# Reshaping a minibinder against an ArsR family regulator

Our target was a bacterial transcriptional regulator of the ArsR family, possibly just one domain of it. The site was a mostly helical surface, formed by a stretch near the start of the chain and another much further along.

Target sequence: MESATATRMFEALSSPVRLAVFRRLVREGPEGMVASAIAEALDLPPTNLSFHLKNLSQAGLVSATQEGRFQRYRAHVEVMVELISYLAEDCCAGAFEQCIELPLPTAPGRRRSTTRPARPVTRPTR

Our starting point, a helical minibinder of 91 residues: SSEEAIRALIEAFKDDDDAFRDFLQRLDGEGDPEADELFRRMIRAAMSAVANGDPELQHAIALVFVKLFVDVFGDDNEELTRLLEFLKRFS

Here is the predicted structure of the unmutated complex.
């Protein structure tokens, strides 16, 4: 993820209205909500909501699909995971892999499988 | 200073799950101007941390945001839950 993308996401969330919209869509889950239902749930004028949904969409935080005559909006949870991972990578000062290499069981919950984060497992083995 | 107060707030939220849940409830309610302003300041701190490369602030903010999403999604997202546990243990 690029810093400009992360900055746009944070800017979009800096509005209390946009945060409320985003959190409401996240709580609805995969089904999301049609725009009119969002406006009613948050007591927002439709034109005001439309402006905020456009901003959130341009930032990549939500998307719309057409459902008959209505637009249904859904939150993109995966981009928030990417945003947090971007922040977390810098905070460990390259020690992020050490943070996850604690002497834990080889159980699936802490696997060193091929699904590991971006770092290869060639860390010191001796 | 106001920057110092925001840093202290972010640090408190990363270590205190009950305080954070109370803050989230205030954000979900009928609008709480104090909670809204605090959250807005946290977002501005996140933007500053990204722009300036402030690793301590980036870590604290990452923890707060992961806690937010784990609270909203519950335990359904295993990657977020594990990331939260790692950040809490080594912060």
């Amino acid at each position: 993820m690029e810093s400009a993308t992360a900055t746009r996401m944070f800017e979009a969330l800096s509005s209390p209205v946009r945060l409320a919209v985003f959190r409401r869509l996240v709580r609805e889950g995969p089904e999301g909500m049609v725009a009119s239902a969002i406006a009613e749930a948050l007591d927002l004028p439709p034109t005001n909501l439309s402006f905020h949904l456009k901003n959130l969409s341009q930032a990549g935080l939500v998307s719309a699909t057409q459902e008959g005559r209505f637009q249904r909006y859904r939150a993109h949870v995966e981009v928030m995971v990417e945003l947090i991972s971007y922040l977390a990578e810098d905070c460990c000062a390259g020690a992020f892999e050490q943070c996850i290499e604690l002497p834990l069981p080889t159980a699936p919950g802490r696997r060193r499988s091929t699904t590991r984060p971006a770092r290869p497992v060639t860390r010191p083995t001796r | 200073s106001s920057e110092e107060a925001i840093r202290a707030l972010i640090e408190a939220f990363k270590d205190d799950d009950d305080a954070f849940r109370d803050f989230l409830q205030r954000l979900d309610g009928e609008g709480d101007p104090e909670a809204d302003e605090l959250f807005r300041r946290m977002i501005r701190a996140a933007m500053s941390a990204v722009a300036n490369g402030d690793p301590e602030l980036q870590h604290a903010i990452a923890l707060v945001f992961v806690k937010l999403f784990v609270d909203v999604f519950g335990d359904d997202n295993e990657e977020l839950t594990r990331l939260l546990e790692f950040l809490k243990r080594f912060s």

Every structure and effect here came from comparing computed models, and nothing was measured. Each variant was built on the best design so far and judged against it. Substitutions always refer to the binder.

## V50I/V66E

For binding to the target, V50I/V66E was predicted to be detrimental. V50 had rested against the target's S3, F10 and Y86, and V66 against its I84. The variant could not be placed reliably. A charge beside I84 may have been costly, but we could not separate the two substitutions.

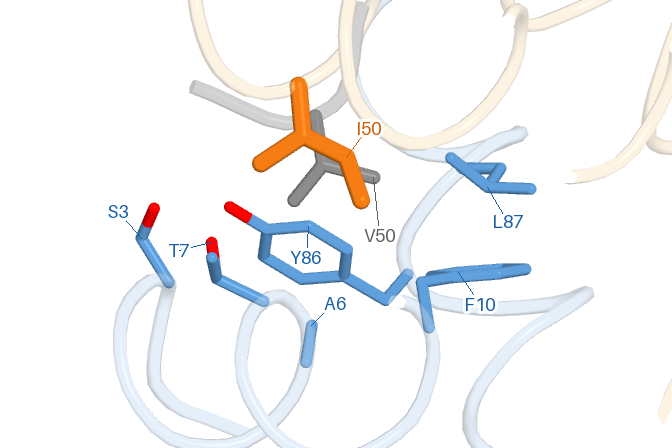
V50I near the target's S3, F10 and Y86, with the old side chain gray, the new one orange and target residues blue. In every panel, a dashed line is a polar contact in that particular model; the description keeps to bonds found in a majority of the models.

## A46F/H59M

Modelling A46F/H59M suggested poorer binding. A46 had met the target's F10, and H59 its C91. Again, no dependable complex emerged. Perhaps a ring did not fit where alanine's methyl group had been.

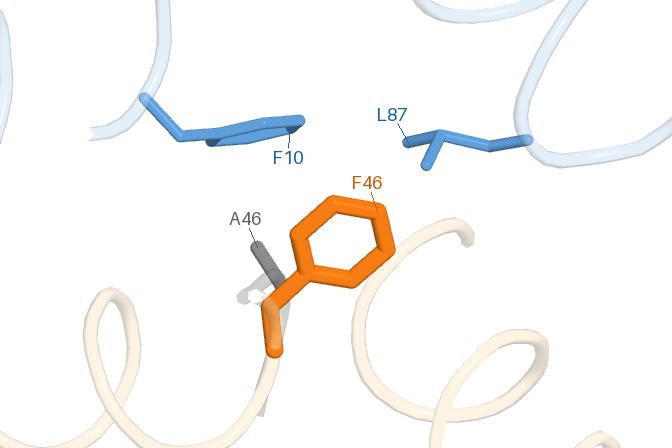
A46F beside the target's F10 and L87.

## D36E/V72E

With D36E/V72E present, the binder's hold was expected to tighten. Position 36 stayed against the target's P16. V72 had touched the target's V26 and R27, whereas E72 formed salt bridges with R23 and R27. Pairing an acid with those arginines was the likeliest explanation, and both substitutions were carried forward.

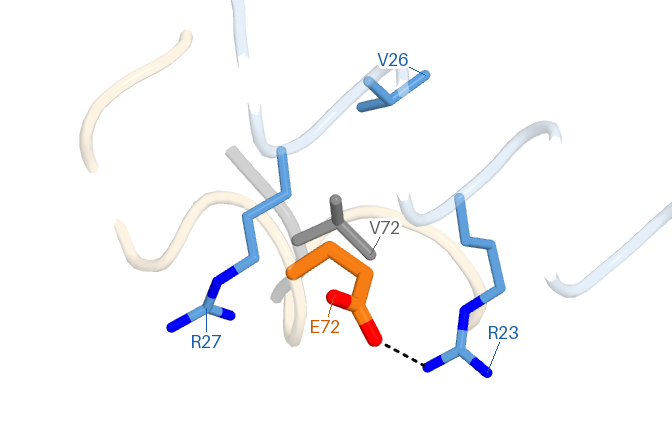
V72E with the target's R23, V26 and R27.

## V50F

Once V50F was made, the predicted interaction was undermined. Valine had contacted the target's S3 and Y86; phenylalanine kept Y86 but exchanged S3 for A6 and L87. So reaching new neighbours was not enough, and I would infer that the ring fitted this spot less well.

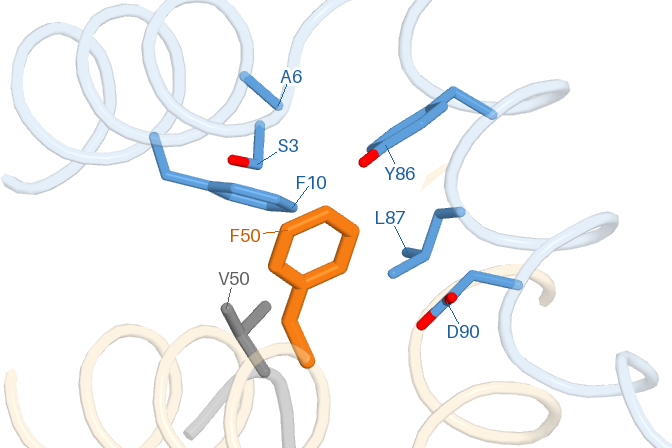
V50F among the target's S3, A6, Y86 and L87.

## M47F/E72L

M47F/E72L was computed to be strongly detrimental to binding, and left the binder's position uncertain. M47 had lain along the target's T7, F10 and E11. Leucine at 72 could not form salt bridges with the target's arginines, and a rigid ring at 47 may have added to the damage.

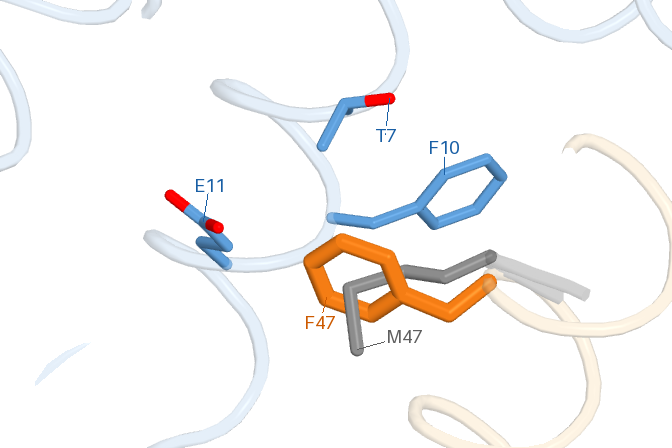
M47F next to the target's T7, F10 and E11.

## E85R

Modelling E85R suggested essentially unchanged binding. Neither side chain made lasting contact with the target, which probably explains why reversing the charge mattered so little. We kept E85.

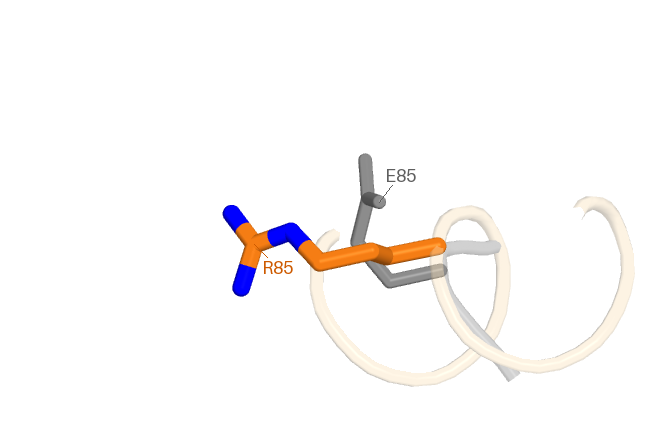
E85R, with the old binder overlaid on the new pose and no target residue near enough to draw.

## L68V/L83Y

With L68V/L83Y in place, the modelled hold loosened. Position 68 kept both its contact with the target's L19 and its backbone hydrogen bond to R23. The binder's L83, however, had lain against the target's I84 and F96, and tyrosine met L102 instead. Giving up that hydrophobic packing may have been the cost.

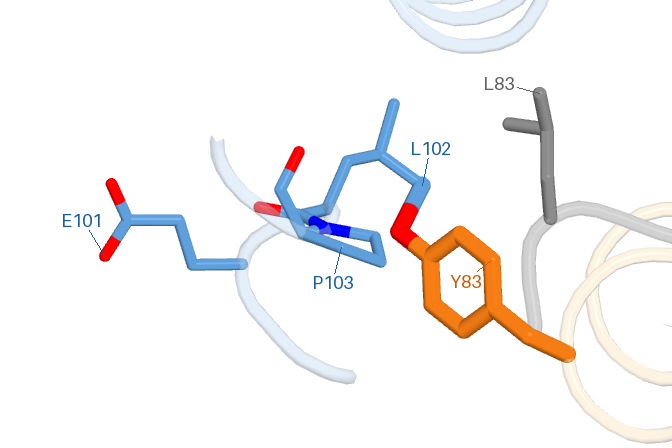
L83Y near the target's E101, L102 and P103, with the old binder overlaid on the new pose.

## V50P/E79K

After V50P/E79K, the predicted interaction was severely undermined, with no trustworthy arrangement of the chains. V50 had contacted the target's S3 and Y86, while E79 only grazed its V81. Proline cannot donate a backbone hydrogen bond, so it may have distorted the binder's third helix.

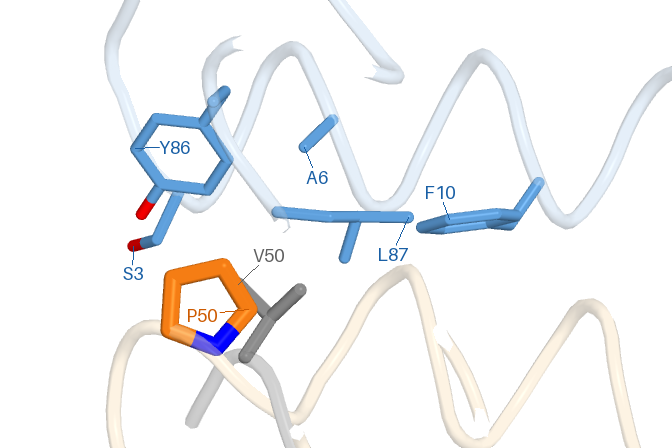
V50P near the target's S3, F10 and Y86, with the variant overlaid on the earlier pose.

## L27S/E36K

For predicted binding, L27S/E36K was detrimental. Both new side chains touched the target's P16, which E36 had contacted and L27 had only brushed. Elsewhere, the binder's D28 lost its salt bridge to the target's R23. That loss, or the removal of a hydrophobic leucine, could have contributed.

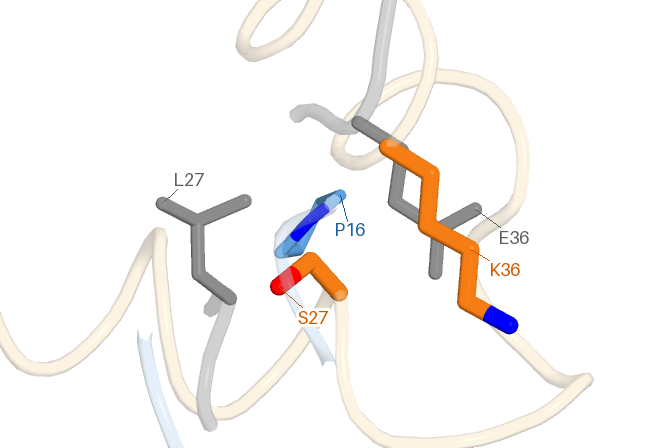
L27S and E36K around the target's P16.

## A51E/E72D

Modelling A51E/E72D suggested better binding. Position 51 had no persistent target contact before or after. The shorter D72 kept the salt bridge to the target's R23 but not to R27, while the binder's F65 gained the target's L13 and M80. The helix may have settled more favorably, though the contacts gave no clear explanation. Both substitutions were retained.

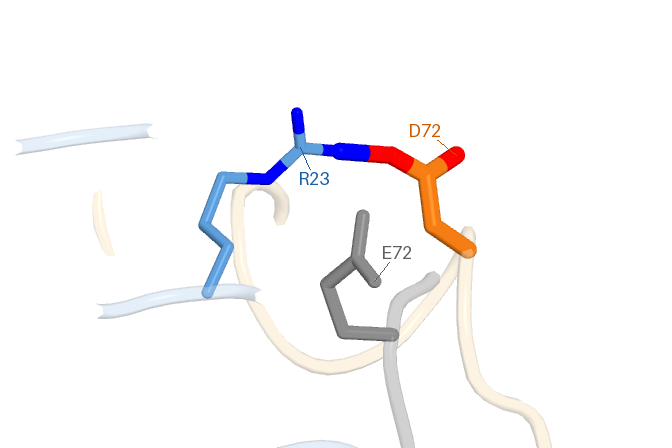
E72D beside the target's R23, with the old binder overlaid on the new pose.

## L68Q/F90W

With L68Q/F90W present, the hold was expected to loosen sharply, and no reliable complex was found. L68 had touched the target's L19, and F90 its C92 and C99. A polar amide against leucine, or a larger ring beside the cysteines, could each have been unwelcome.

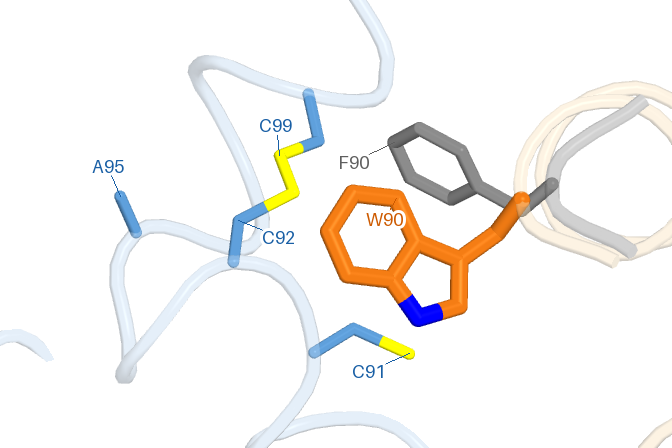
F90W near the target's C91, C92, A95 and C99.

## F73M

Once F73M was made, the predicted interaction was strengthened. Phenylalanine had contacted the target's V26 and R27; methionine reached V26 and V77. Here a single substitution could take the credit, plausibly because a flexible hydrophobic chain fitted the two valines better. It was carried forward, even though the binder's D28 lost its salt bridge to the target's R23.

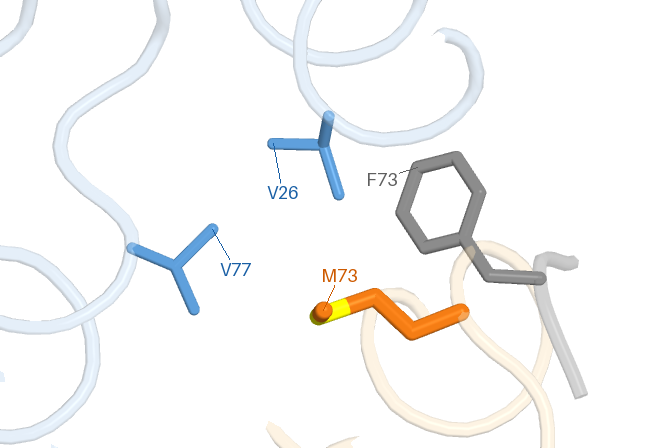
F73M with the target's V26 and V77, the old binder overlaid on the new pose.

## L80M/R89N

L80M/R89N was predicted to be detrimental to binding. The binder's L80 had met the target's V81, and methionine added the target's M80 and I84. N89 lost arginine's glancing contact with the target's L102 and P105, and the binder's F69 left the target's R23. These mixed changes did not settle the cause.

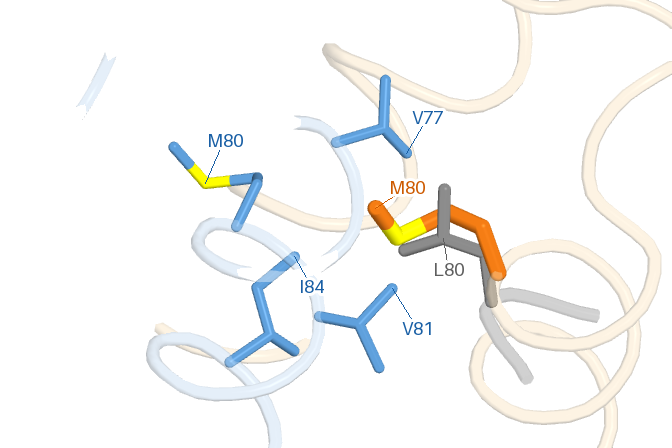
L80M among the target's V77, M80, V81 and I84.

## Q58M/D72E

Modelling Q58M/D72E suggested poorer binding. M58 kept glutamine's contact with the target's L87 and added D90. E72 formed salt bridges with the target's R23 and R27, where D72 had bridged only R23, but the binder's L24 and L68 lost contacts nearby. This was consistent with aspartate being the better length, although both comparisons included another substitution.

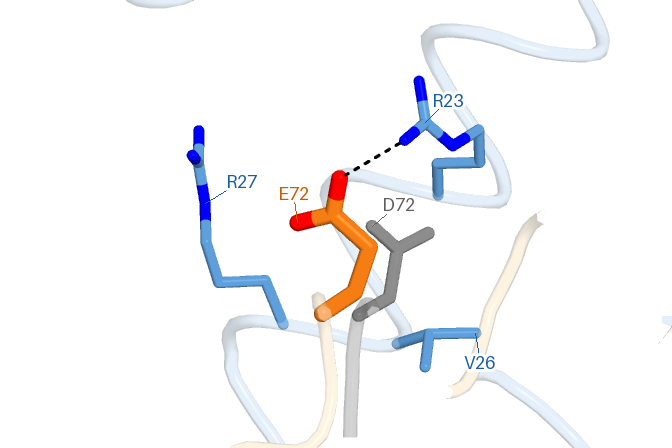
D72E facing the target's R23, V26 and R27.

## R40K/I43V

With R40K/I43V in place, the computed hold loosened greatly. Position 40 still only skimmed the target's S14, and V43, like isoleucine, touched F10 and S14. The binder's L24 and L27 lost the target's L19 and P16, respectively. Valine may have underfilled its space, but the contacts hardly explained so large a drop.

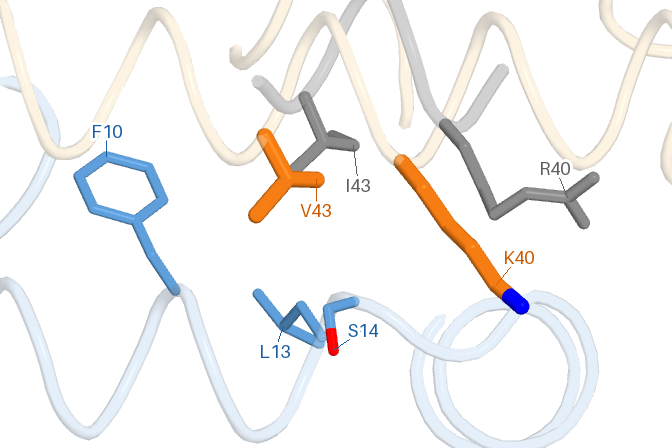
R40K and I43V near the target's F10, L13 and S14.

## E79Q/R89K

After E79Q/R89K, the modelled interaction was weakened. Q79 touched the target's V81 just as glutamate had, and K89 lost the faint contact with its L102 and P105. The contacts offered little explanation, though both variants that replaced R89 fared worse.

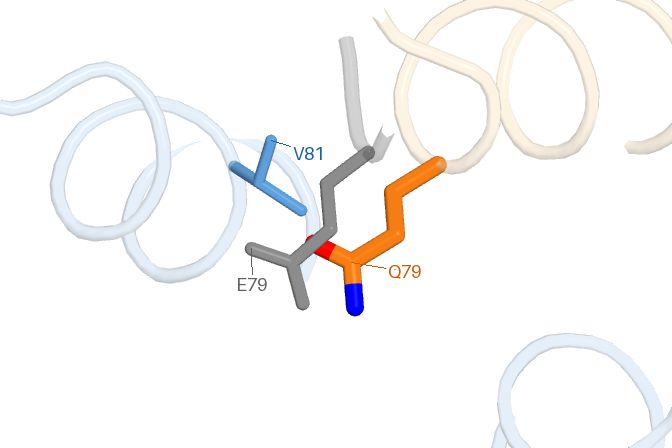
E79Q beside the target's V81.

## I43M/F65L

For binding, I43M/F65L was predicted to be beneficial. M43 kept the target's F10 and S14 and also reached L13. L65 preserved phenylalanine's contacts with the target's F10 and I84. A longer chain on one side of F10 and a smaller one on the other may have improved the fit. We kept the pair, without knowing which mattered more.

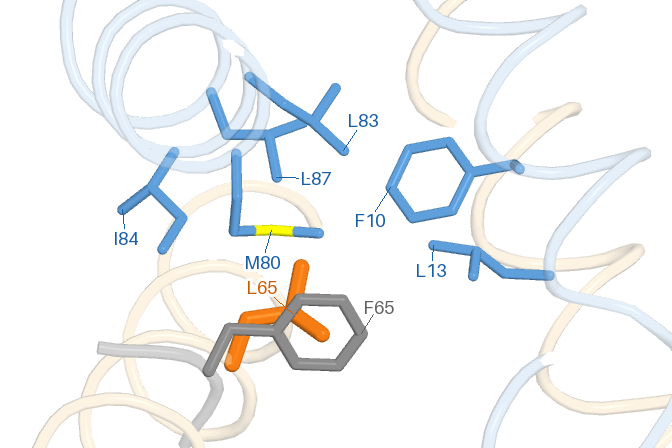
F65L among the target's F10, L13, M80 and I84.

## L80E

Modelling L80E suggested much poorer binding. The binder's L80 had rested against the target's V81, but glutamate found no stable partner. The whole binder shifted, and its L83 lost the target's I84. A charge apparently could not replace this hydrophobic contact.

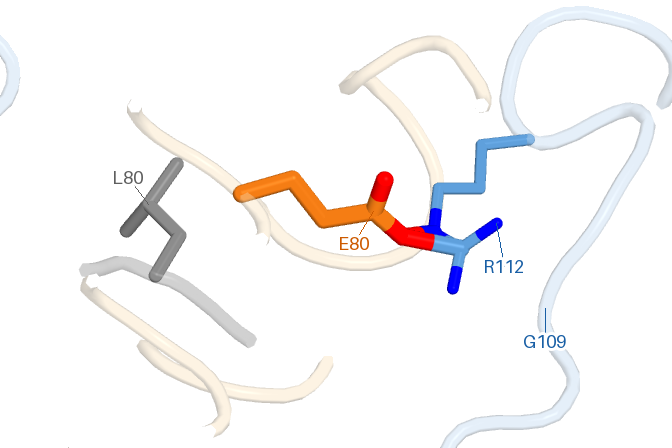
L80E with the target's G109 and R112, the old binder overlaid on the new pose.

## What this target wants from a binder

The best design overall carried D36E/I43M/A51E/F65L/V72D/F73M. It was predicted to bind far better than the starting design, with a confidently modelled interface.

Final sequence: SSEEAIRALIEAFKDDDDAFRDFLQRLDGEGDPEAEELFRRMMRAAMSAVENGDPELQHAIALVLVKLFVDDMGDDNEELTRLLEFLKRFS

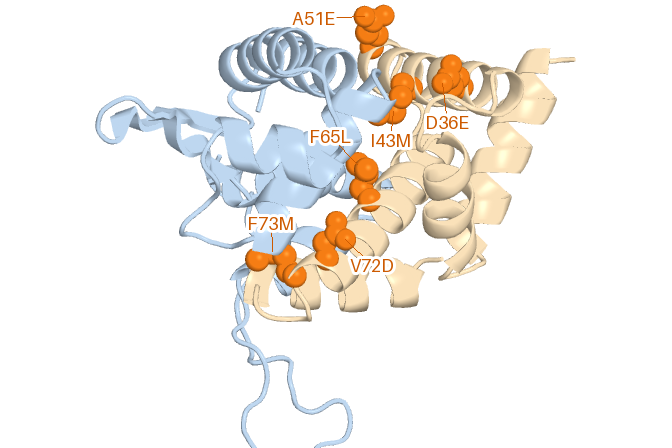
The final complex, with the target pale blue, the binder pale orange and side chains that differ from the start as orange spheres.

So what do the predictions favor? First, they favor well-fitted hydrophobic side chains around the target's F10, supplied here by the binder's M43, A46, M47, V50, I61 and L65. That surface continues over the target's I84 and V81, covered by the binder's L65, V66, F69, L80 and L83. At its edges, the binder's F39 meets the target's P16 and L19, and F86 and F90 meet the region from the target's C92 to C99.

Second, they favor an acid at binder position 72, tentatively aspartate, which ended up bridging the target's R23 and R27. Next door, they prefer methionine to phenylalanine at 73, against the target's V26 and V77.

As for what to avoid, the clearest predicted penalties came from a charge at binder position 80 and a phenylalanine at 50. Paired substitutions also cast suspicion on larger rings at 46, 47, 83 and 90, polar side chains at 66 and 68, a smaller one at 43, proline at 50 and the loss of R89. Throughout, the models seemed to reward fit and matching chemistry more than simply touching more of the target.